Client: The target is a DUF305 domain-containing protein from Pseudomonadota.

Target sequence: MSLKILALAATLALSATPLFAEDAQMDMSKPMGDHSASSHAFAEANAKMHKDMMLKYSGDTDVDFVRGMIPHHQGAIDMAKIELQYGKDPEIRKLAEAVIKAQEAEIADMQAWLKAHGK

Starting nanobody, numbered sequentially along the chain rather than by an antibody scheme: QVQLVESGGGLAKPGGSLRLSCVATGTDRPFNLAGWYRQAPGKDRELVAEIMRTGITYYADSVKGRFTISRDDAKNAVYLQMSDLKSEDTAVYYCNIYIPKPGGSKYDFDGYWGQGTRVTVSS

Folding the sequences together gives this model.
């Protein structure tokens, strides 16, 4: 490996990866490509979303869709918040605000639906 | 205390119309999911129509094209416009509304039921 990648054991990695002045070992939350703060934030949001979407399916299509879509939407919200923290383009920042608003409303509806239907 | 105040039931002839209303009082928190259920004598309660805060609606097959659910968030109200009424629509109709718990997350809901309003459709 010609470029050493900083390895951050974000959650469950058992190898202790000390903080280095150089790029380090592979980490599931570590970004591919750029290593800036925003790139790490996107990698972490993606890793969390995929972890939370690892559901034990019930076989009820409606329930399984709702239970999977909630963490999927949270991942989109988390990415939109990263855009608002680091992003500079006013049109994309406005898009990110709209994503947060719409998908928070959809999560609330899906959570209320699970409650209403005994799930 | 949250209370659901239902109104608009009564007697109708086949082909007639009624408009049911349900207003949530005792809270300033907006409701999310709301619906109308009905129970005819000797039958289980069934979902008739449901509306999400995002505006997505559901209708039971038996009422599609005849009933319309709507909401007015400023009044904390949900409505059921019933048209082309049939004798099979005779039932007690119940409003069911989900409201975020006080002091909880916006995703943590309590469900509330109205007392029921009778609809009778007879020739």
């Amino acid at each position: 490996m010609s470029l050493k990648i900083l390895a951050l054991a974000a959650t469950l990695a058992l190898s202790a990866t000390p903080l280095f002045a150089e790029d380090a070992q592979m980490d599931m939350s570590k970004p591919m490509g750029d290593h800036s703060a925003s790139s790490h934030a996107f990698a972490e949001a993606n890793a969390k979303m995929h972890k939370d979407m690892m559901l034990k399916y019930s076989g009820d299509t409606d329930v399984d869709f709702v239970r999977g879509m909630i963490p999927h939407h949270q991942g989109a919200i988390d990415m939109a918040k990263i855009e608002l923290q680091y992003g500079k383009d006013p049109e994309i920042r406005k898009l990110a605000e709209a994503v947060i608003k719409a998908q928070e409303a959809e999560i609330a509806d899906m959570q209320a639906w699970l409650k209403a239907h005994g799930k | 205390q949250v209370q659901l105040v239902e109104s608009g039931g009564g007697l109708a002839k086949p082909g007639g119309s009624l408009r049911l209303s349900c207003v949530a009082t005792g809270t300033d928190r907006p409701f999310n999911l709301a619906g109308w259920y009905r129970q005819a004598p000797g039958k289980d309660r069934e979902l008739v129509a449901e509306i999400m805060r995002t505006g997505i609606t559901y209708y039971a097959d038996s009422v599609k094209g005849r009933f319309t659910i709507s909401r007015d968030d400023a009044k904390n109200a949900v409505y059921l416009q019933m048209s082309d009424l049939k004798s099979e629509d005779t039932a007690v109709y119940y409003c069911n509304i989900y409201i975020p718990k006080p002091g909880g997350s916006k995703y943590d809901f309590d469900g509330y039921w109205g007392q029921g309003t009778r609809v009778t459709v007879s020739s």

Consultant: All the structures and changes in binding here come from computation, not measurement.

Client: What happens to affinity for the target when K106R is introduced into the binder?

Consultant: Predicted affinity holds steady. In CDR3, K106 rests against the target's E104 and forms a salt bridge with it. Arginine loses the packing but keeps the bridge, so either positive side chain seems to serve. The starting design remains the parent.

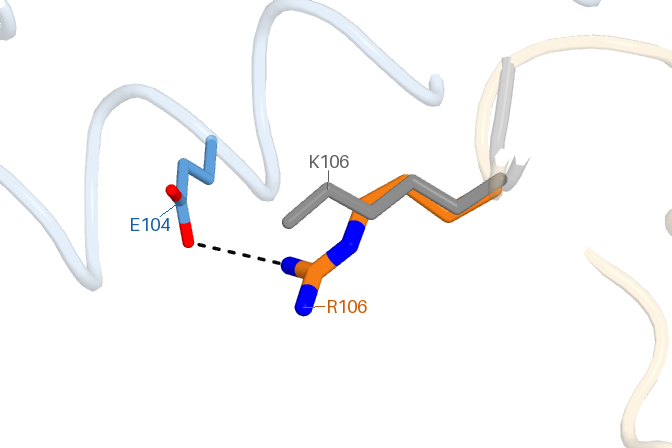
K106R is shown beside the target's E104, with the old side chain in gray, the new one in orange and target residues in blue. Throughout, dashed lines are the polar contacts of just the one model drawn; the text follows the consensus of the predictions, so the two can differ.

Client: Does the M52A variant still hold onto the target as well as before?

Consultant: No, it is predicted to hold on far less well. M52, in CDR2, lies against the target's D109 and W113, and with alanine there is no reliable bound arrangement to inspect. A methyl group probably cannot fill the space that methionine occupies beside the tryptophan ring. M52 stays.

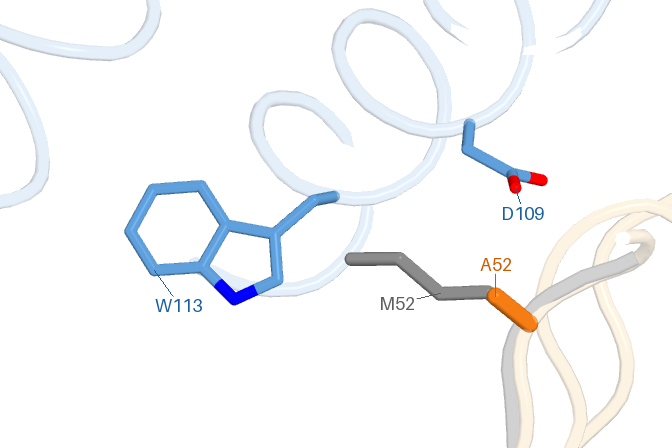
M52A is shown near the target's D109 and W113, with the variant laid onto the parent's pose.

Client: Is the T57I design predicted to be an improvement on the parent?

Consultant: Yes, an improvement. Neither threonine nor isoleucine at this CDR2 position makes lasting contact with the target, so the contacts do not explain the gain. T57I is carried forward in the new parent.

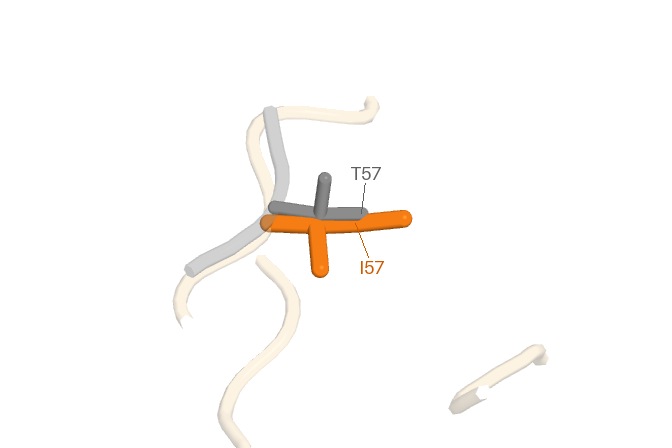
T57I is shown with no target residue close enough to draw.

Client: What does N32Q do to affinity?

Consultant: Predicted affinity rises. In CDR1, N32 only grazes the target's A108, D109 and A112. Glutamine nestles against both alanines and hydrogen-bonds to D109. Its extra methylene probably gives the same amide group the reach it needs. Although the binder's T54 stops packing against the target's E106, this design becomes the parent.

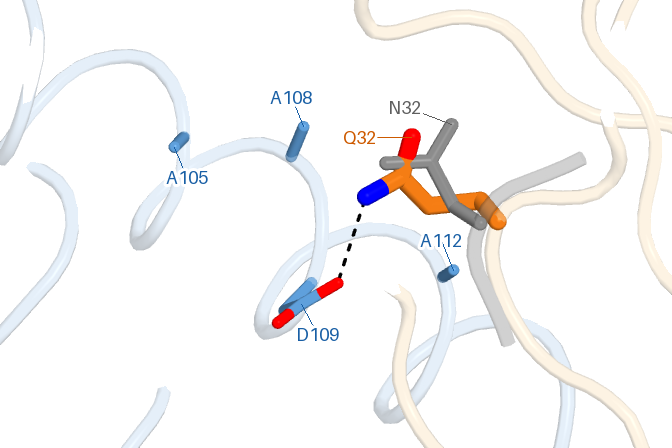
N32Q is shown with the target's A105, A108, D109 and A112.

Client: With Y98P, does the binder hold on as well as before?

Consultant: No, its predicted hold is weaker. Y98, in CDR3, lies against the target's K115 and A116. Proline keeps those contacts and adds A112, while the binder's L33, T54 and F109 gain packing on the target's W113, E106 and K115, respectively.

However, the binder's F109 comes away from the target's A108, and its E50 no longer packs against the target's H117. A close approach between the binder's K101 and the target's K115, both positive, also disappears. With such mixed shifts the cause is uncertain, but losing the aromatic ring or constraining the backbone may be costly. Y98 is retained.

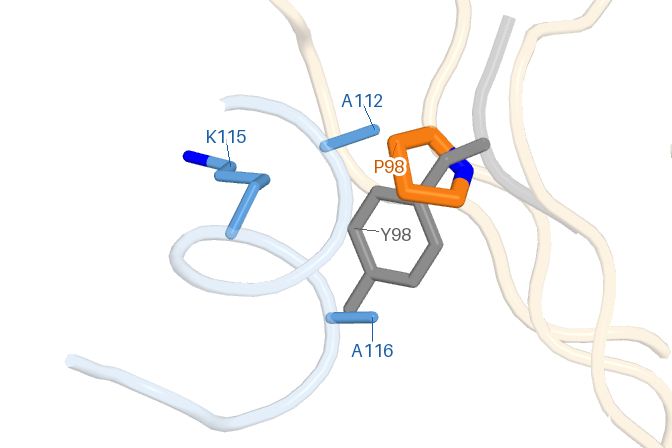
Y98P is shown with the target's A112, K115 and A116.

Client: Is a design with both K106S and F109A expected to improve on the parent?

Consultant: No, it is predicted to be a large step backward. Both replacements are in CDR3. Serine gives up the salt bridge to the target's E104 and only brushes A108. Alanine keeps the backbone hydrogen bond to the target's K115, but loses the phenylalanine ring's packing across A108, Q111 and A112.

Elsewhere, the binder's Q32 loses its hydrogen bond to D109 and its packing on A112, and E50 loses its packing on H117. The binder's T54 gains contact with E106, and Y98 gains contact with A112 and a hydrogen bond to the A116 backbone, apparently without compensating. Removing the ring plausibly leaves a gap, but the pair cannot tell us each replacement's share. Neither is kept.

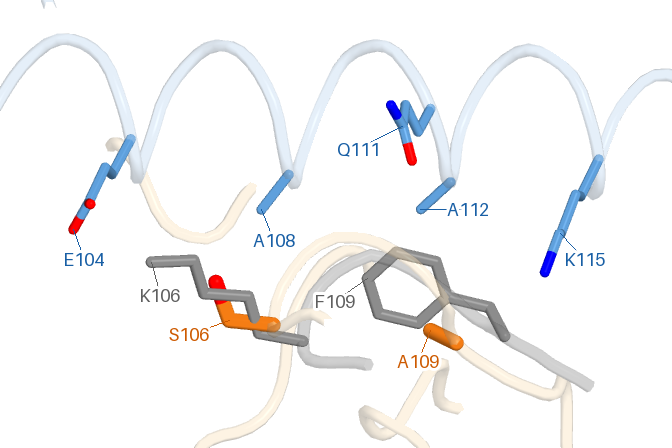
K106S and F109A are shown with the target's E104, A108, Q111, A112 and K115.

Client: What happens to affinity with K106F?

Consultant: It falls in the prediction. The salt bridge to the target's E104 disappears, and phenylalanine makes only glancing contact with the target's A108. A bulky hydrophobic ring seems poorly suited to a spot beside a carboxylate, where it finds little to pack against. The parent keeps K106.

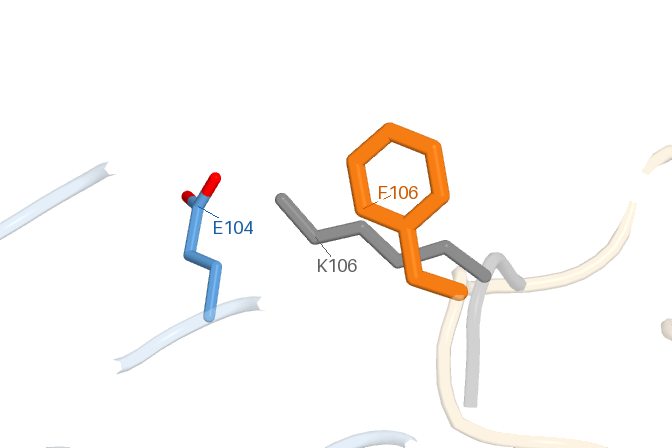
K106F is shown near the target's E104.

Client: Does the Y98F variant keep its hold on the target?

Consultant: Yes, it is predicted to hold about as well. Phenylalanine covers the target's K115 and A116 as tyrosine does. The binder's L33 gains packing on W113, while its E50 loses packing on H117. Set beside the proline result, this suggests that the ring is useful and the hydroxyl dispensable. Without a gain, the parent is unchanged.

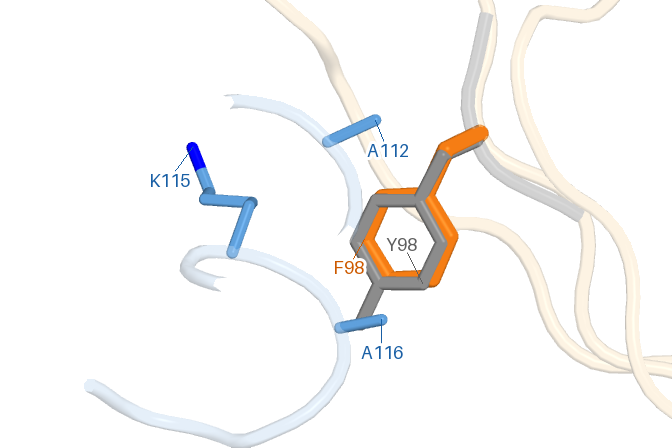
Y98F is shown with the target's A112, K115 and A116.

Client: Would E50M be a predicted improvement?

Consultant: No, a step backward. In CDR2, E50 both hydrogen-bonds to the target's H117 and packs against it. Methionine only skims H117 and W113. It has comparable length but no carboxylate, which suggests that the histidine needs a polar partner. E50 stays.

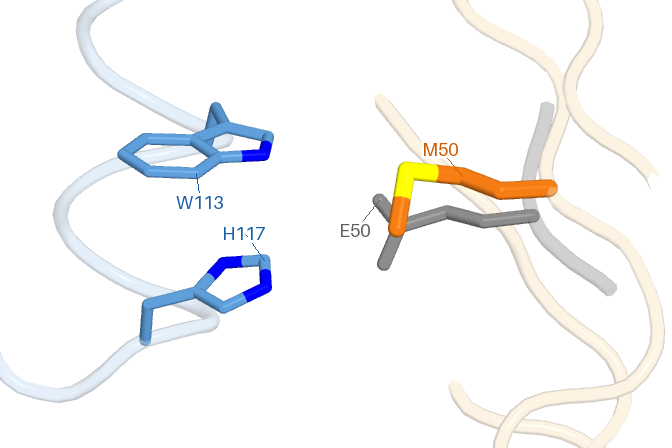
E50M is shown with the target's W113 and H117.

Client: How does affinity respond when F31I and K101A are introduced together?

Consultant: Predicted affinity rises. Position 31, in CDR1, has no consistent target contact as either phenylalanine or isoleucine. In CDR3, K101 sits close to the target's K115, placing like charges together, whereas alanine is uncharged and makes no persistent contact. Relief of that repulsion is a plausible reason, but neither replacement appears alone, so the credit belongs to the pair. Both enter the new parent.

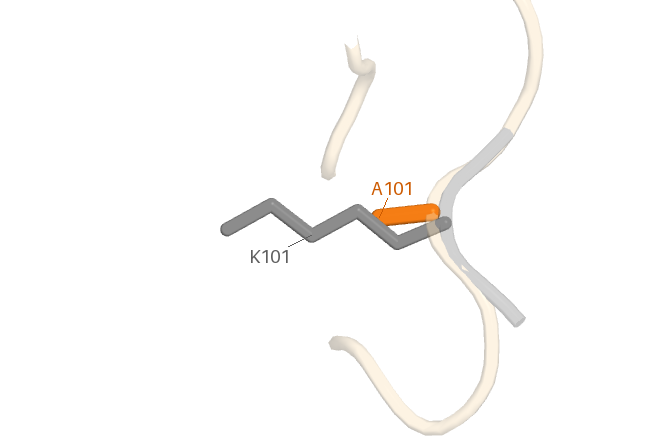
K101A is shown with no target residue close enough to draw.

Client: Does a design carrying Q32N and R53L bind as well as that parent?

Consultant: No, it is predicted to bind less well. Returning to asparagine in CDR1 trades glutamine's packing on the target's A108 and A112, and its hydrogen bond to D109, for faint contact. In CDR2, leucine preserves the backbone hydrogen bond that R53 makes to D109. The loss agrees with the earlier benefit of N32Q, although R53L may contribute too. Both replacements are dropped.

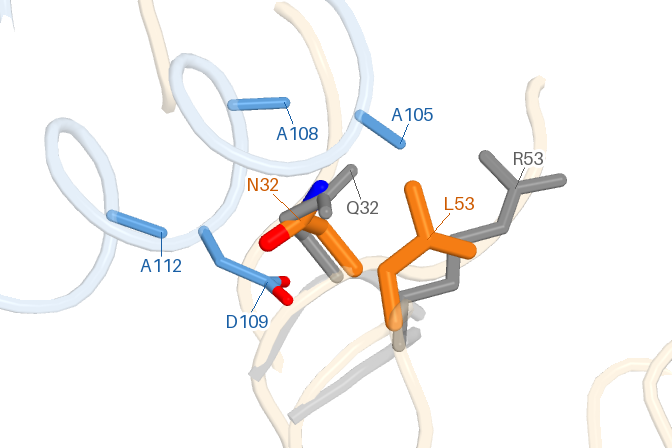
Q32N and R53L are shown with the target's A105, A108, D109 and A112.

Client: Is E50A predicted to improve on the parent?

Consultant: No, it is a setback. Glutamate's hydrogen bond and packing with the target's H117 both vanish, and alanine has no stable contact with the target. As with methionine, the missing polar partner is a likely cause. The parent keeps E50.

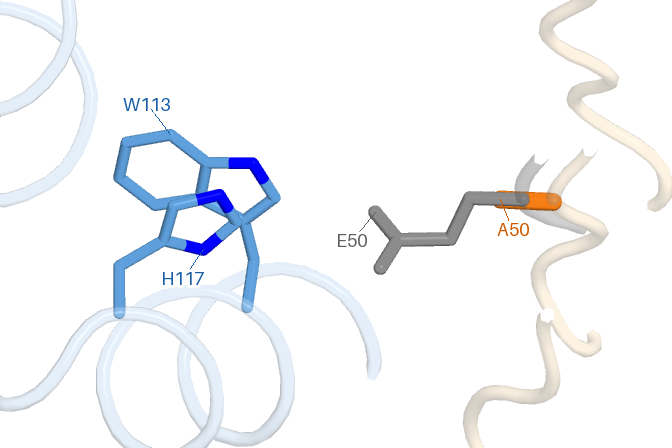
E50A is shown with the target's W113 and H117.

Client: What happens to affinity when the replacement is E50L?

Consultant: Predicted affinity falls sharply. Leucine also gives up glutamate's hydrogen bond and packing with the target's H117 and establishes nothing lasting in return. Small, long and branched nonpolar side chains all fare worse here, which points to the value of the carboxylate. The contacts do not show why leucine costs the most. E50 remains.

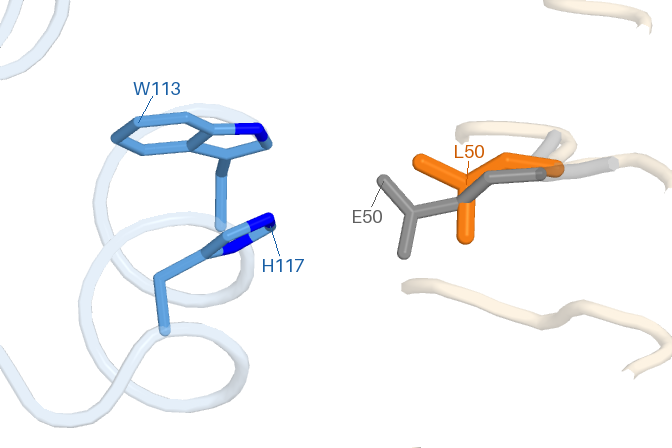
E50L is shown with the target's W113 and H117.

Client: Does the P30I variant hold on as well as before?

Consultant: Yes, about as well, according to the prediction. This CDR1 position has no regular contact with the target as proline or as isoleucine, and the loop appears to tolerate losing proline's rigidity. The parent stays as it is.

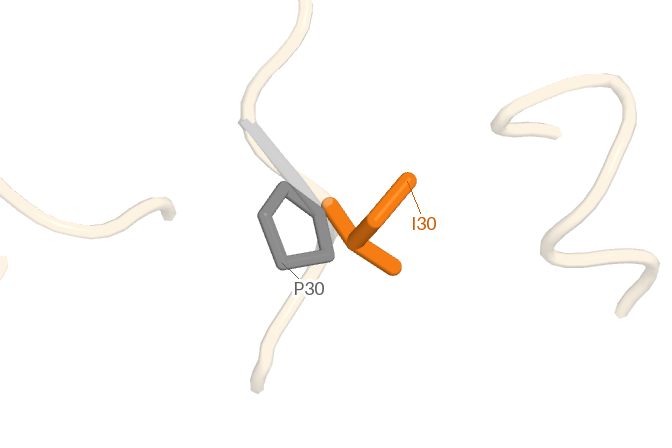
P30I is shown with no target residue close enough to draw.

Client: Is the K106Q design expected to be an improvement?

Consultant: No, it is predicted to be roughly equal. Lysine's salt bridge to the target's E104 gives way to a light touch from glutamine, so the bridge appears not to be essential. Lysine, arginine and glutamine are all long, flexible and polar, and that character may be what separates them from phenylalanine. K106 is retained.

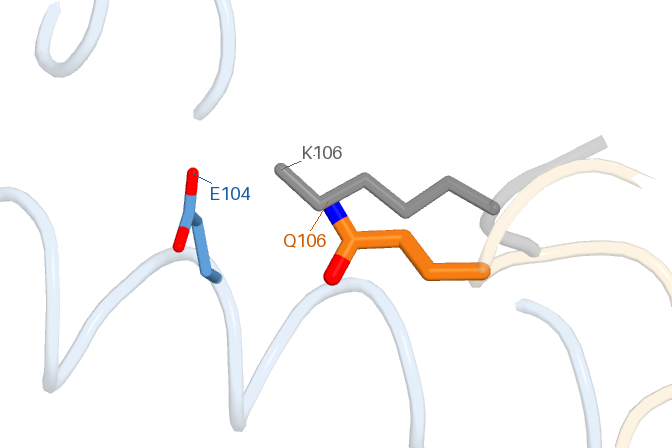
K106Q is shown near the target's E104.

Client: What does R53K do to affinity?

Consultant: Predicted affinity is about the same. This CDR2 position hydrogen-bonds to the target's D109 through the binder's backbone, which lysine supplies just as arginine does. The positive charge is also conserved, so this design cannot say whether charge matters. R53 stays.

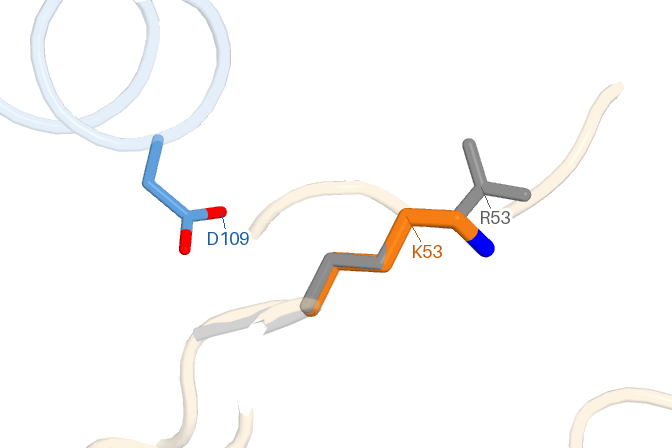
R53K is shown with the target's D109.

Client: Does the M52H variant hold onto the target as well as the parent does?

Consultant: No, its predicted hold is much weaker. Histidine still lies against the target's D109 and W113, as methionine does, but the neighboring binder residue R53 loses its backbone hydrogen bond to D109. A rigid, polar ring may fit this space poorly and disturb the loop. Together with alanine, it suggests that the position needs methionine's flexible, nonpolar bulk. The replacement is not kept.

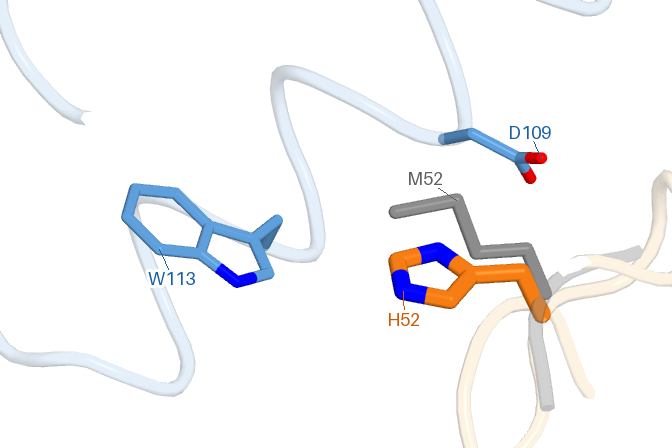
M52H is shown with the target's D109 and W113.

Client: Which design is best overall?

Consultant: The one carrying F31I, N32Q, T57I and K101A. It is predicted to bind far better than the starting nanobody, and its interface is modelled with confidence.

Its sequence is: QVQLVESGGGLAKPGGSLRLSCVATGTDRPIQLAGWYRQAPGKDRELVAEIMRTGIIYYADSVKGRFTISRDDAKNAVYLQMSDLKSEDTAVYYCNIYIPAPGGSKYDFDGYWGQGTRVTVSS

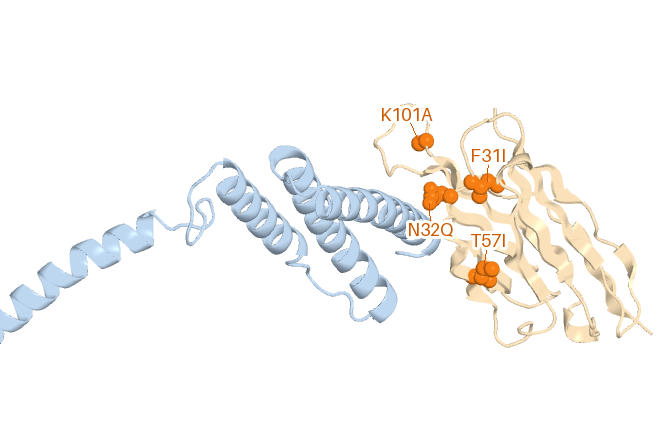
The whole final complex is shown with the target in pale blue, the binder in pale orange and the side chains that differ from the start as orange spheres.

Client: What does this target want from a binder?

Consultant: The predictions favor a binder that covers the target's helical stretch from E104 to H117, pairing nonpolar packing with well-placed hydrogen bonds. They favor glutamate at binder position 50 for the target's H117, methionine at 52 against D109 and W113, and glutamine at 32 to reach D109 while lying on A108 and A112. The binder's R53 backbone and T54 also hydrogen-bond to D109, and its L33 rests on A112, though T54 and L33 are never varied.

In CDR3, the predictions favor tyrosine or phenylalanine at 98, over the target's K115 and A116, and a long polar side chain at 106, near E104. The binder's Y107 covers the target's I107, A108 and Q111, and its F109 covers A108, Q111 and A112. Both rings look worth keeping, although Y107 is untested and F109 changes only in a pair. I57 is favored for reasons the contacts do not reveal, and I31 and A101 are favored together.

On the binder, the predictions argue against nonpolar residues at 50, alanine or histidine at 52, the shorter asparagine at 32, proline at 98, phenylalanine at 106, and shrinking 106 and 109 together. More tentatively, they favor keeping positive charge away from the target's K115.